Antibody variants against an Actinomycetes DUF1059 domain-containing protein

Target, the DUF1059 protein or possibly one domain of it: MKTISCKELGGACSQAFRGSTFEEVASQSQQHGAEMVALADQPHLDAMAEMMTILESGHVEEWMNAKMELFQLLPDDGE

Starting antibody Fv: VH: QVQLVQSGAEVKKPGSSVKVSCKASGGAFRFLIIHWVRQAPGQGLEWIGRISVFYGTTNYNQKFKGRATITADKSTSTAYMELSSLRSEDTAVYYCARIELSFFVLSDYWGQGTLVTVSS VL: QIQLTQSPSSLSASVGDRVTITCSASSSISSVYWYQQKPGKAPKAWIYYTSFLFSGVPSRFSGSGSGTDYTLTISSLQPEDFATYYCQQEYNKPWTFGGGTKVEIK

Here is the predicted structure of the unmutated complex.
């Protein structure tokens, strides 16, 4: 129903994910991120390091809320 | 994806120590935050602490500070939790887990649990 | 530290029943996690951020709440839902869990 990019979810590239719920697109993003880290893709390694800063700070809920609100505000796919 | 496999059950005397291992596979270990949680028989869950492998930093529940030591070995992709000065109320199943939400993960991974019995 | 009080501590219900479990925090928090645990198994994450289902969790589960009062609801109980459910907060350290709610077959 909606489309969101890897970069919009805190990743490093334009890979698109499609889903009707935030959980669906986040799961696709997680798999993509794991694949990029396994390939030692430096932009995704940098994105993961930045995420570790958020996790260490304890602001995960604020970050997650922002991403969920972003998804909720996206238009439905036009087709 | 990530699997967490723990060391086997142990029987300990009061006043001794135990060190439980948690080997991670199927993921990038350096980006894990490993939590330790215990469950006494018939009781609920209790958070002991965590380690951020990337930074090497730890946080402890104050209840266990001074008795619990959480470490990680990147070369073996293994986290450890050591609990000293054991007492009978430390009898529990000890779990390692990855329970955080991150940009990449909306699912958790738990080890199978390690029963530690402190006799007497 | 923040205490979480779950209610009821146990309940008996039939397949098809609507079940509601509550979690009350000793002070205001932003969200809760919910875990399902079956005997002899590690807990599984079930709901995050109060209302969002983890991957693979059936849509009959829902969560809601804010401030100090949170709920988990099963709209039509199935045989595989008989388990103990725990709430957890990550608002303040130490992270704490509720005492659990055991859902049993009537």
């Amino acid at each position: 129903m909606k489309t969101i990019s890897c970069k919009e979810l805190g990743g490093a590239c334009s890979q698109a994910f499609r889903g009707s719920t935030f959980e669906e697109v986040a799961s696709q993003s997680q798999q993509h991120g794991a694949e990029m880290v396994a390939l030692a893709d430096q932009p995704h390694l940098d994105a993961m390091a930045e995420m570790m800063t958020i996790l260490e700070s304890g602001h995960v809920e604020e970050w997650m809320n922002a991403k969920m609100e972003l998804f909720q505000l996206l238009p439905d796919d036009g087709e | 994806q990530v699997q967490l496999v723990q060391s086997g059950a142990e029987v300990k005397k009061p006043g001794s120590s135990v060190k439980v291992s948690c080997k991670a596979s199927g993921g990038a270990f350096r980006f894990l935050i490993i939590h330790w949680v215990r469950q006494a028989p018939g009781q609920g869950l209790e958070w002991i602490g965590r380690i951020s492998v990337f930074y090497g930093t730890t946080n402890y529940n104050q209840k266990f500070k001074g008795r619990a030591t959480i470490t990680a070995d990147k070369s073996t992709s293994t986290a450890y939790m050591e609990l000293s000065s054991l007492r009978s109320e430390d009898t529990a199943v000890y779990y390692c887990a990855r329970i955080e939400l991150s940009f990449f993960v909306l699912s958790d991974y738990w080890g199978q649990g390690t029963l530690v019995t402190v006799s007497s | 530290q923040i205490q979480l009080t779950q209610s009821p501590s146990s309940l008996s219900a039939s397949v098809g029943d609507r079940v509601t479990i509550t979690c009350s925090a000793s002070s205001s928090i932003s969200s809760v996690y919910w875990y399902q645990q079956k005997p002899g198994k590690a807990p599984k994450a079930w709901i995050y951020y109060t209302s969002f289902l983890f991957s693979g969790v059936p849509s009959r589960f829902s969560g809601s709440g804010s401030g100090t009062d949170y709920t988990l609801t099963i709209s039509s109980l199935q045989p595989e839902d008989f388990a103990t459910y725990y709430c957890q907060q990550e608002y303040n350290k130490p992270w704490t869990f509720g005492g659990g709610t055991k859902v049993e077959i009537k």

The site was largely helical and rich in methionine. Heavy chain (HC) loops covered target Met48, Met51, Met52 and Leu55 and made polar contacts with Glu56, while the light chain (LC) lay against target Val60, Glu61 and Met68. Numbering is sequential along each chain. All structures and outcomes here were computed, and none was measured.

The first design put tyrosine in place of HC Arg50, which formed a salt bridge with target Glu56, and valine in place of LC Leu53, which grazed target Glu23. Predicted affinity was lower than at the start. No reliable complex emerged; losing the charge pair was a plausible cause, though neither mutation was tested alone.

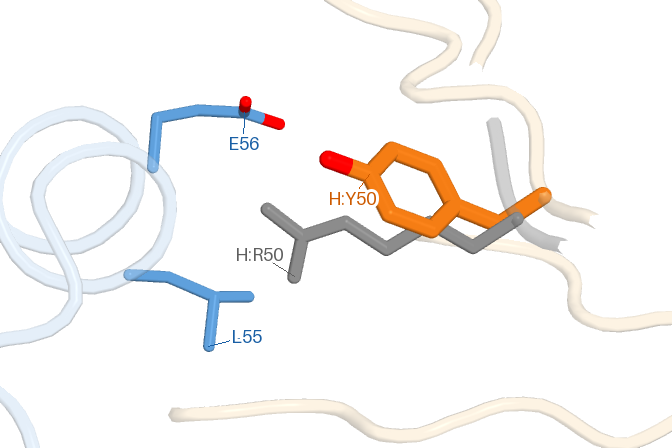
Tyrosine (orange) in place of HC Arg50 (gray), with target Leu55 and Glu56 (blue). Throughout, dashed lines are the polar contacts of just the one model drawn; only those that persist from model to model count as bonds in the text.

Next came tryptophan in place of LC Tyr49, which rested on target Val60 and Glu61. Predicted affinity was about the same, so the start remained the working design. The larger ring also reached target Met64, but HC Phe103 lost target Gly11, perhaps offsetting that gain.

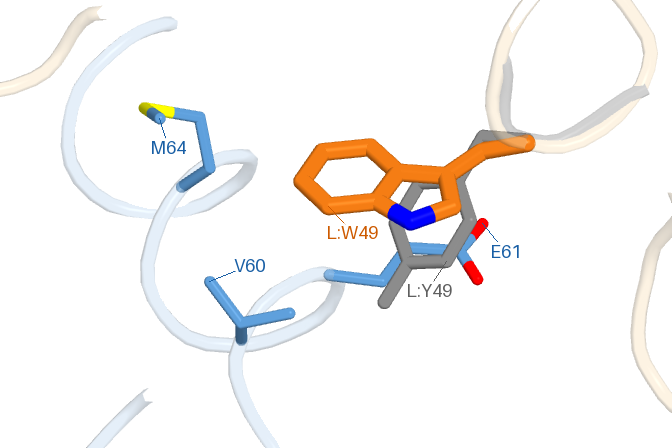
Tryptophan in place of LC Tyr49, with target Val60, Glu61 and Met64.

Histidine was tried in place of HC Ser52, which lightly touched target Met52 and Glu56. This lowered predicted affinity. The antibody could not be placed with confidence, possibly because a ring was too bulky here.

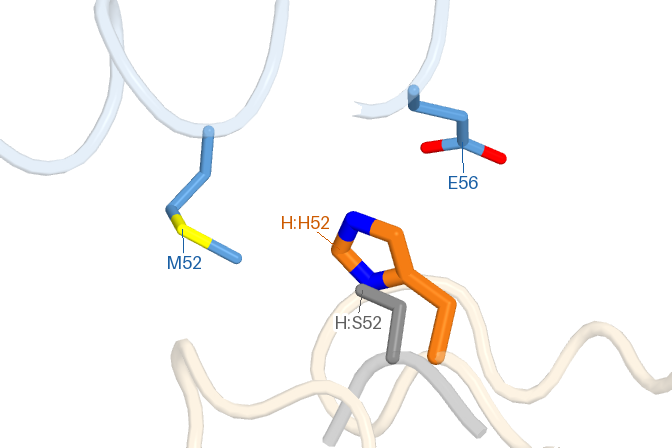
Histidine in place of HC Ser52, with target Met52 and Glu56.

Another design had aspartate in place of HC Ser102, which skimmed target Met51, and leucine in place of LC Phe52, which lay on target Met68. Its predicted affinity was lower, and its binding geometry uncertain. Either a charge near nonpolar surface or a smaller side chain over Met68 could have been responsible.

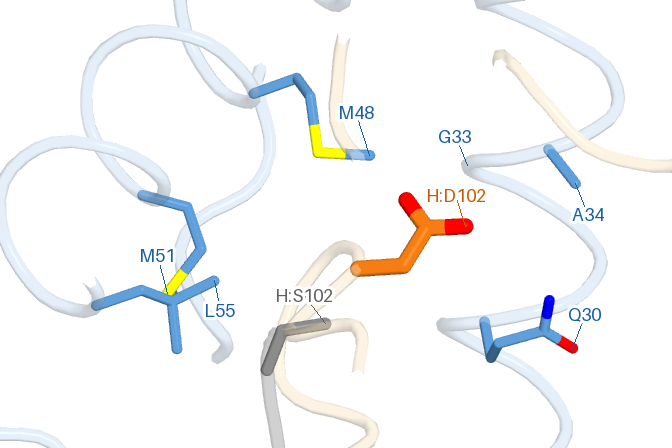
Aspartate in place of HC Ser102, overlaid on the earlier pose near target Gln30, Met48 and Met51.

Glycine then went in place of HC Phe104, which made only marginal contact with target Ser29. Predicted affinity was higher, and this became the working design. The glycine lightly touched target Leu9, Phe22, Ala26, Trp63 and Met64, while HC Leu101 gained target Ile54. Removing the ring probably let the third HC loop settle closer.

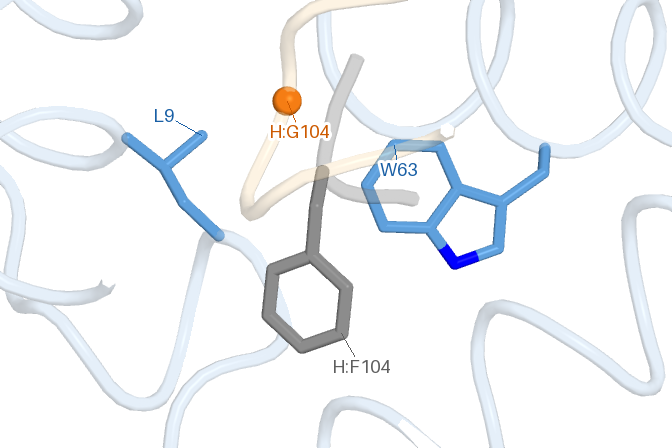
Glycine in place of HC Phe104, with target Leu9 and Trp63.

The following design combined leucine in place of HC Phe31 with tyrosine in place of HC Phe103. Phe31 had covered target Leu45, Met48 and Ala49; Phe103 had nestled among target Gly10, Gly11, Ser29, Gly33, Val37, His44, Met48 and Met51. Predicted affinity was far lower. No dependable structure resulted, but an added hydroxyl may have fitted that enclosed pocket poorly, or leucine may have covered too little surface.

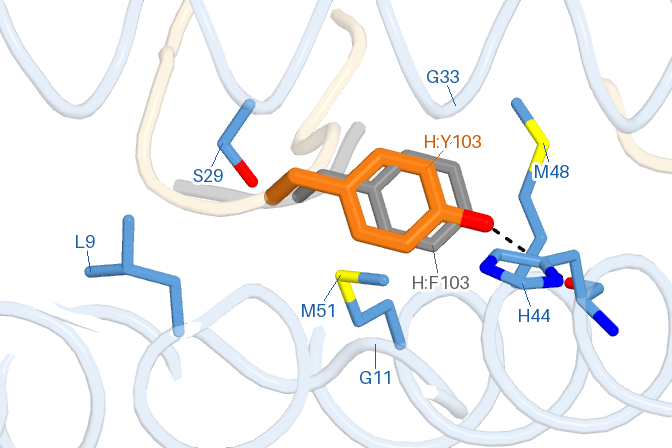
Tyrosine in place of HC Phe103, with target Gly11, Ser29, Gly33, His44 and Met51.

Tyrosine was placed next in place of HC Gly104, which just reached target Leu9, Phe22, Ala26, Trp63 and Met64. The result was much lower predicted affinity, with no trustworthy pose. Since both aromatic residues fared worse than glycine, this position apparently had little room for a ring.

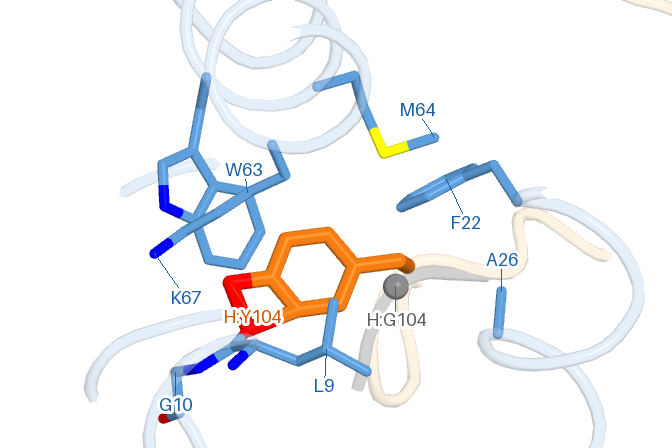
Tyrosine in place of HC Gly104, with target Leu9, Phe22, Ala26, Trp63 and Met64.

A single mutation put methionine in place of HC Phe103, in the pocket between target Gly11 and Met51. Predicted affinity came out lower. Methionine kept the backbone hydrogen bond to target Ser29 but lost Gly10, Val37, His44 and Met48, although HC Ser102 picked up the last. A slim, flexible chain probably filled the pocket less completely than a phenyl ring.

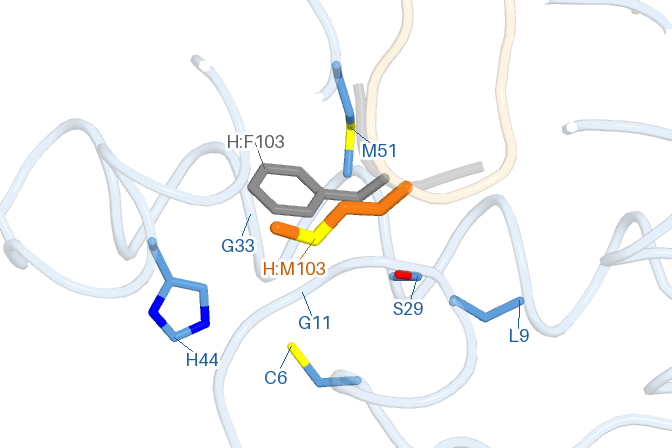
Methionine in place of HC Phe103, with target Gly11, Ser29, Gly33 and Met51.

Lysine went in place of HC Ser52, which by then hydrogen-bonded to target Glu56. This design had lower predicted affinity. Lysine formed a salt bridge with Glu56 and HC Leu106 gained target Val60, but HC Phe54, Tyr55 and Phe103 lost their respective contacts with target Ala49, Thr53 and Gly10. Fitting in the long side chain seemingly cost more than the charge pair returned.

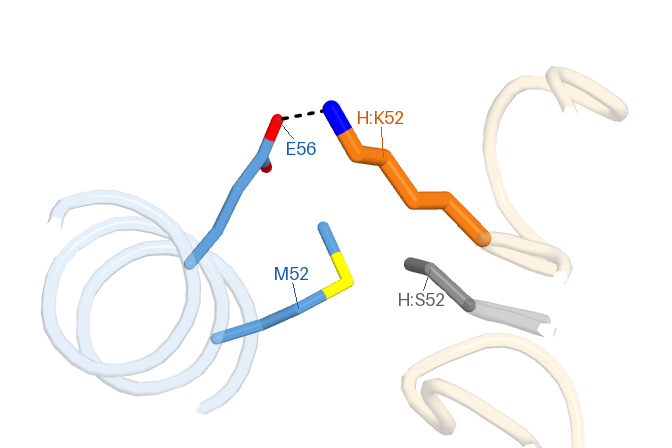
Lysine in place of HC Ser52, with target Met52 and Glu56.

Tyrosine in place of HC Ser102 came with threonine in place of HC Ser107. Both serines had brushed target Gln30, and Ser102 also target Met48 and Met51. Predicted affinity hardly moved, and neither mutation was kept. Tyrosine lay against target Gln30, Ala34 and Met48, while threonine stayed peripheral. The contacts did not explain why the extra packing brought no gain.

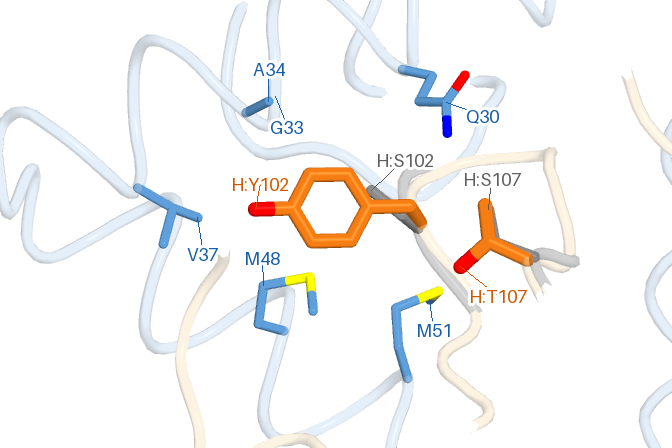
Tyrosine and threonine in place of HC Ser102 and Ser107, with target Gln30, Ala34 and Met48.

The next design carried tryptophan in place of HC Phe31, over target Leu45, Met48 and Ala49, and phenylalanine in place of HC Leu101, against target Met51, Ile54, Val60 and Trp63. With predicted affinity essentially unchanged, the working design stood. Tryptophan traded target Leu45 for Met52 and phenylalanine added target Leu55 and Met64, but HC Phe103 lost its backbone hydrogen bond to target Ser29. Gains and losses may have cancelled.

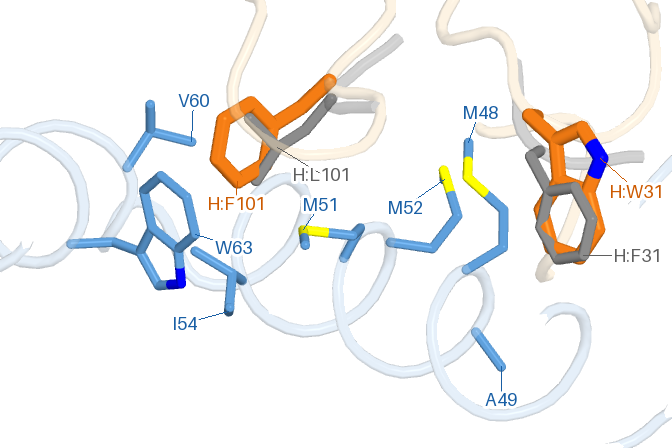
Tryptophan and phenylalanine in place of HC Phe31 and Leu101, with target Met48, Met52, Ile54 and Trp63.

Phenylalanine in place of LC Tyr49, on target Val60 and Glu61, was paired with arginine in place of LC Phe52, on target Met68. Predicted affinity was higher, and both were carried forward. Phenylalanine added target Met64, arginine retained Met68, and LC Ser31 gained a hydrogen bond to target Glu61, though HC Phe103 lost target Gly10. The LC may have seated better, but neither mutation could be credited alone.

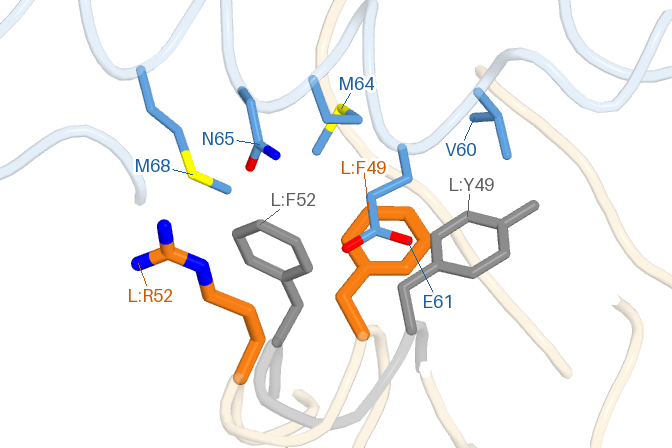
Phenylalanine and arginine in place of LC Tyr49 and Phe52, with target Val60, Glu61, Met64 and Met68.

Glutamine followed in place of HC Glu100, which leaned on target Met48. Higher predicted affinity made this the working design. Glutamine only grazed target Met48 and Leu55. HC Ser102 gained target Gln30, and HC Phe103 exchanged packing against target Ser29 for Gly10 and Ala47, while HC Phe31 and Ile33 lost target Ala49 and Met52, respectively. The likely benefit was removing a charge beside nonpolar surface, where shedding water is costly.

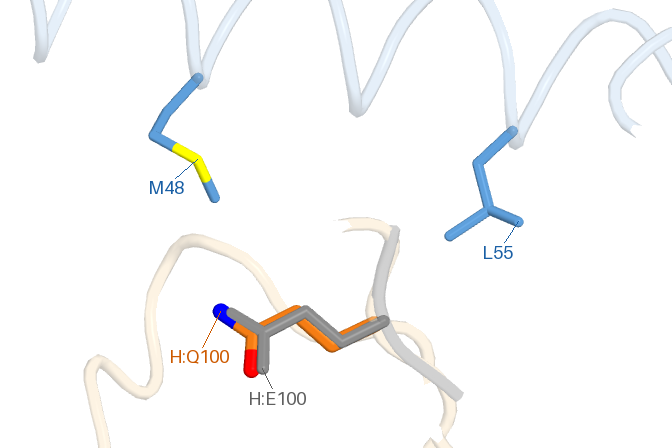
Glutamine in place of HC Glu100, with target Met48 and Leu55.

Asparagine in place of HC Ser52 was combined with tryptophan in place of LC Arg52. The serine now only skirted target Met52 and Glu56; the arginine hydrogen-bonded to target Asn65 and rested on Met68. The pair gave higher predicted affinity and joined the working design. Asparagine hydrogen-bonded to target Glu56, and tryptophan spread across target Phe22, Met64, Asn65 and Met68. HC Phe31, Ile33 and Leu101 gained target Val37, Met52 and Met64, respectively. A compact hydrogen-bond donor, a broad ring over nonpolar surface, or both could have helped.

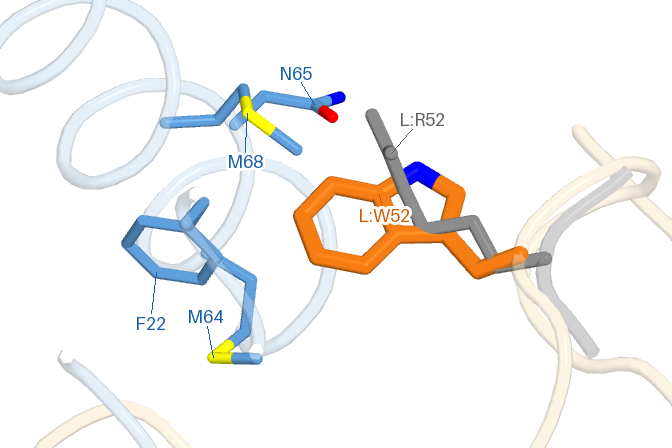
Tryptophan in place of LC Arg52, with target Phe22, Met64, Asn65 and Met68.

Methionine was tried in place of HC Val105, which sat against target Ala26 and Gln30. Predicted affinity stayed about level, so valine remained. HC Phe103 gained target His44, and HC Gly104 formed a backbone hydrogen bond with target Leu9. Methionine itself met the same two residues as valine, suggesting that its length added little.

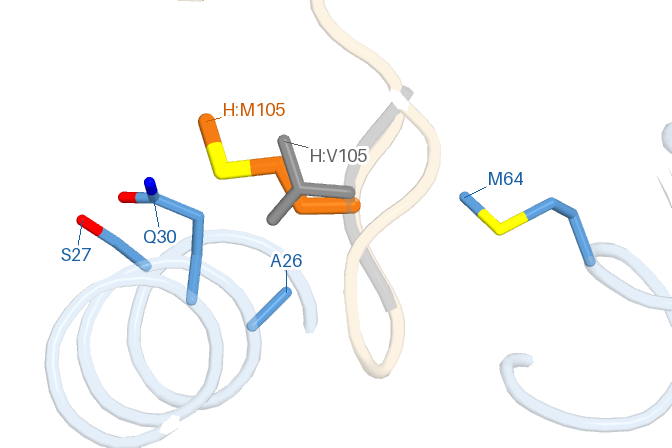
Methionine in place of HC Val105, with target Ala26, Ser27, Gln30 and Met64.

The best design overall carried HC Asn52, Gln100 and Gly104 with LC Phe49 and Trp52. Its predicted affinity was far higher than at the start, and its interface was modelled with confidence.

Its sequence: VH: QVQLVQSGAEVKKPGSSVKVSCKASGGAFRFLIIHWVRQAPGQGLEWIGRINVFYGTTNYNQKFKGRATITADKSTSTAYMELSSLRSEDTAVYYCARIQLSFGVLSDYWGQGTLVTVSS VL: QIQLTQSPSSLSASVGDRVTITCSASSSISSVYWYQQKPGKAPKAWIYFTSWLFSGVPSRFSGSGSGTDYTLTISSLQPEDFATYYCQQEYNKPWTFGGGTKVEIK

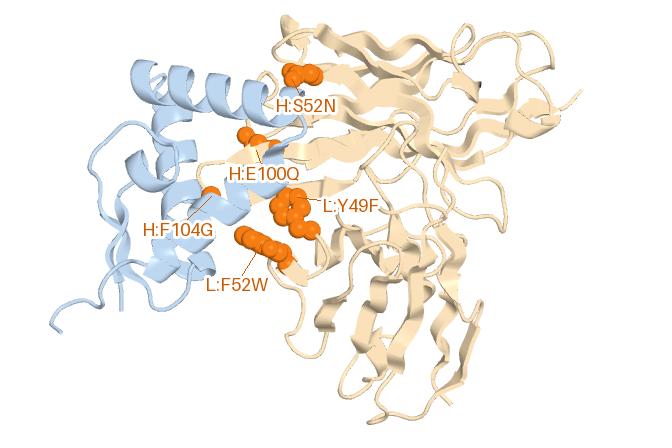
The final complex, with the target pale blue, the antibody pale orange and the mutated side chains as orange spheres.

The predictions favored a nonpolar core built on the third HC loop: phenylalanine at HC 103 in the glycine-lined pocket, a hydrophobic residue at HC 101 against target Ile54 and Trp63, glycine at HC 104, and neutral glutamine at HC 100. Around it, they favored an aromatic at HC 31 over target Met48, and arginine at HC 50 with a compact hydrogen-bond donor at HC 52 facing target Glu56. Phenylalanine at LC 49 and tryptophan at LC 52 suited the target surface from Val60 to Met68. These outer preferences rested mostly on paired mutations. The predictions went against rings at HC 104, methionine at HC 103 and bulky residues at HC 52, and showed no clear reward for enlarging HC 101, 102 or 105.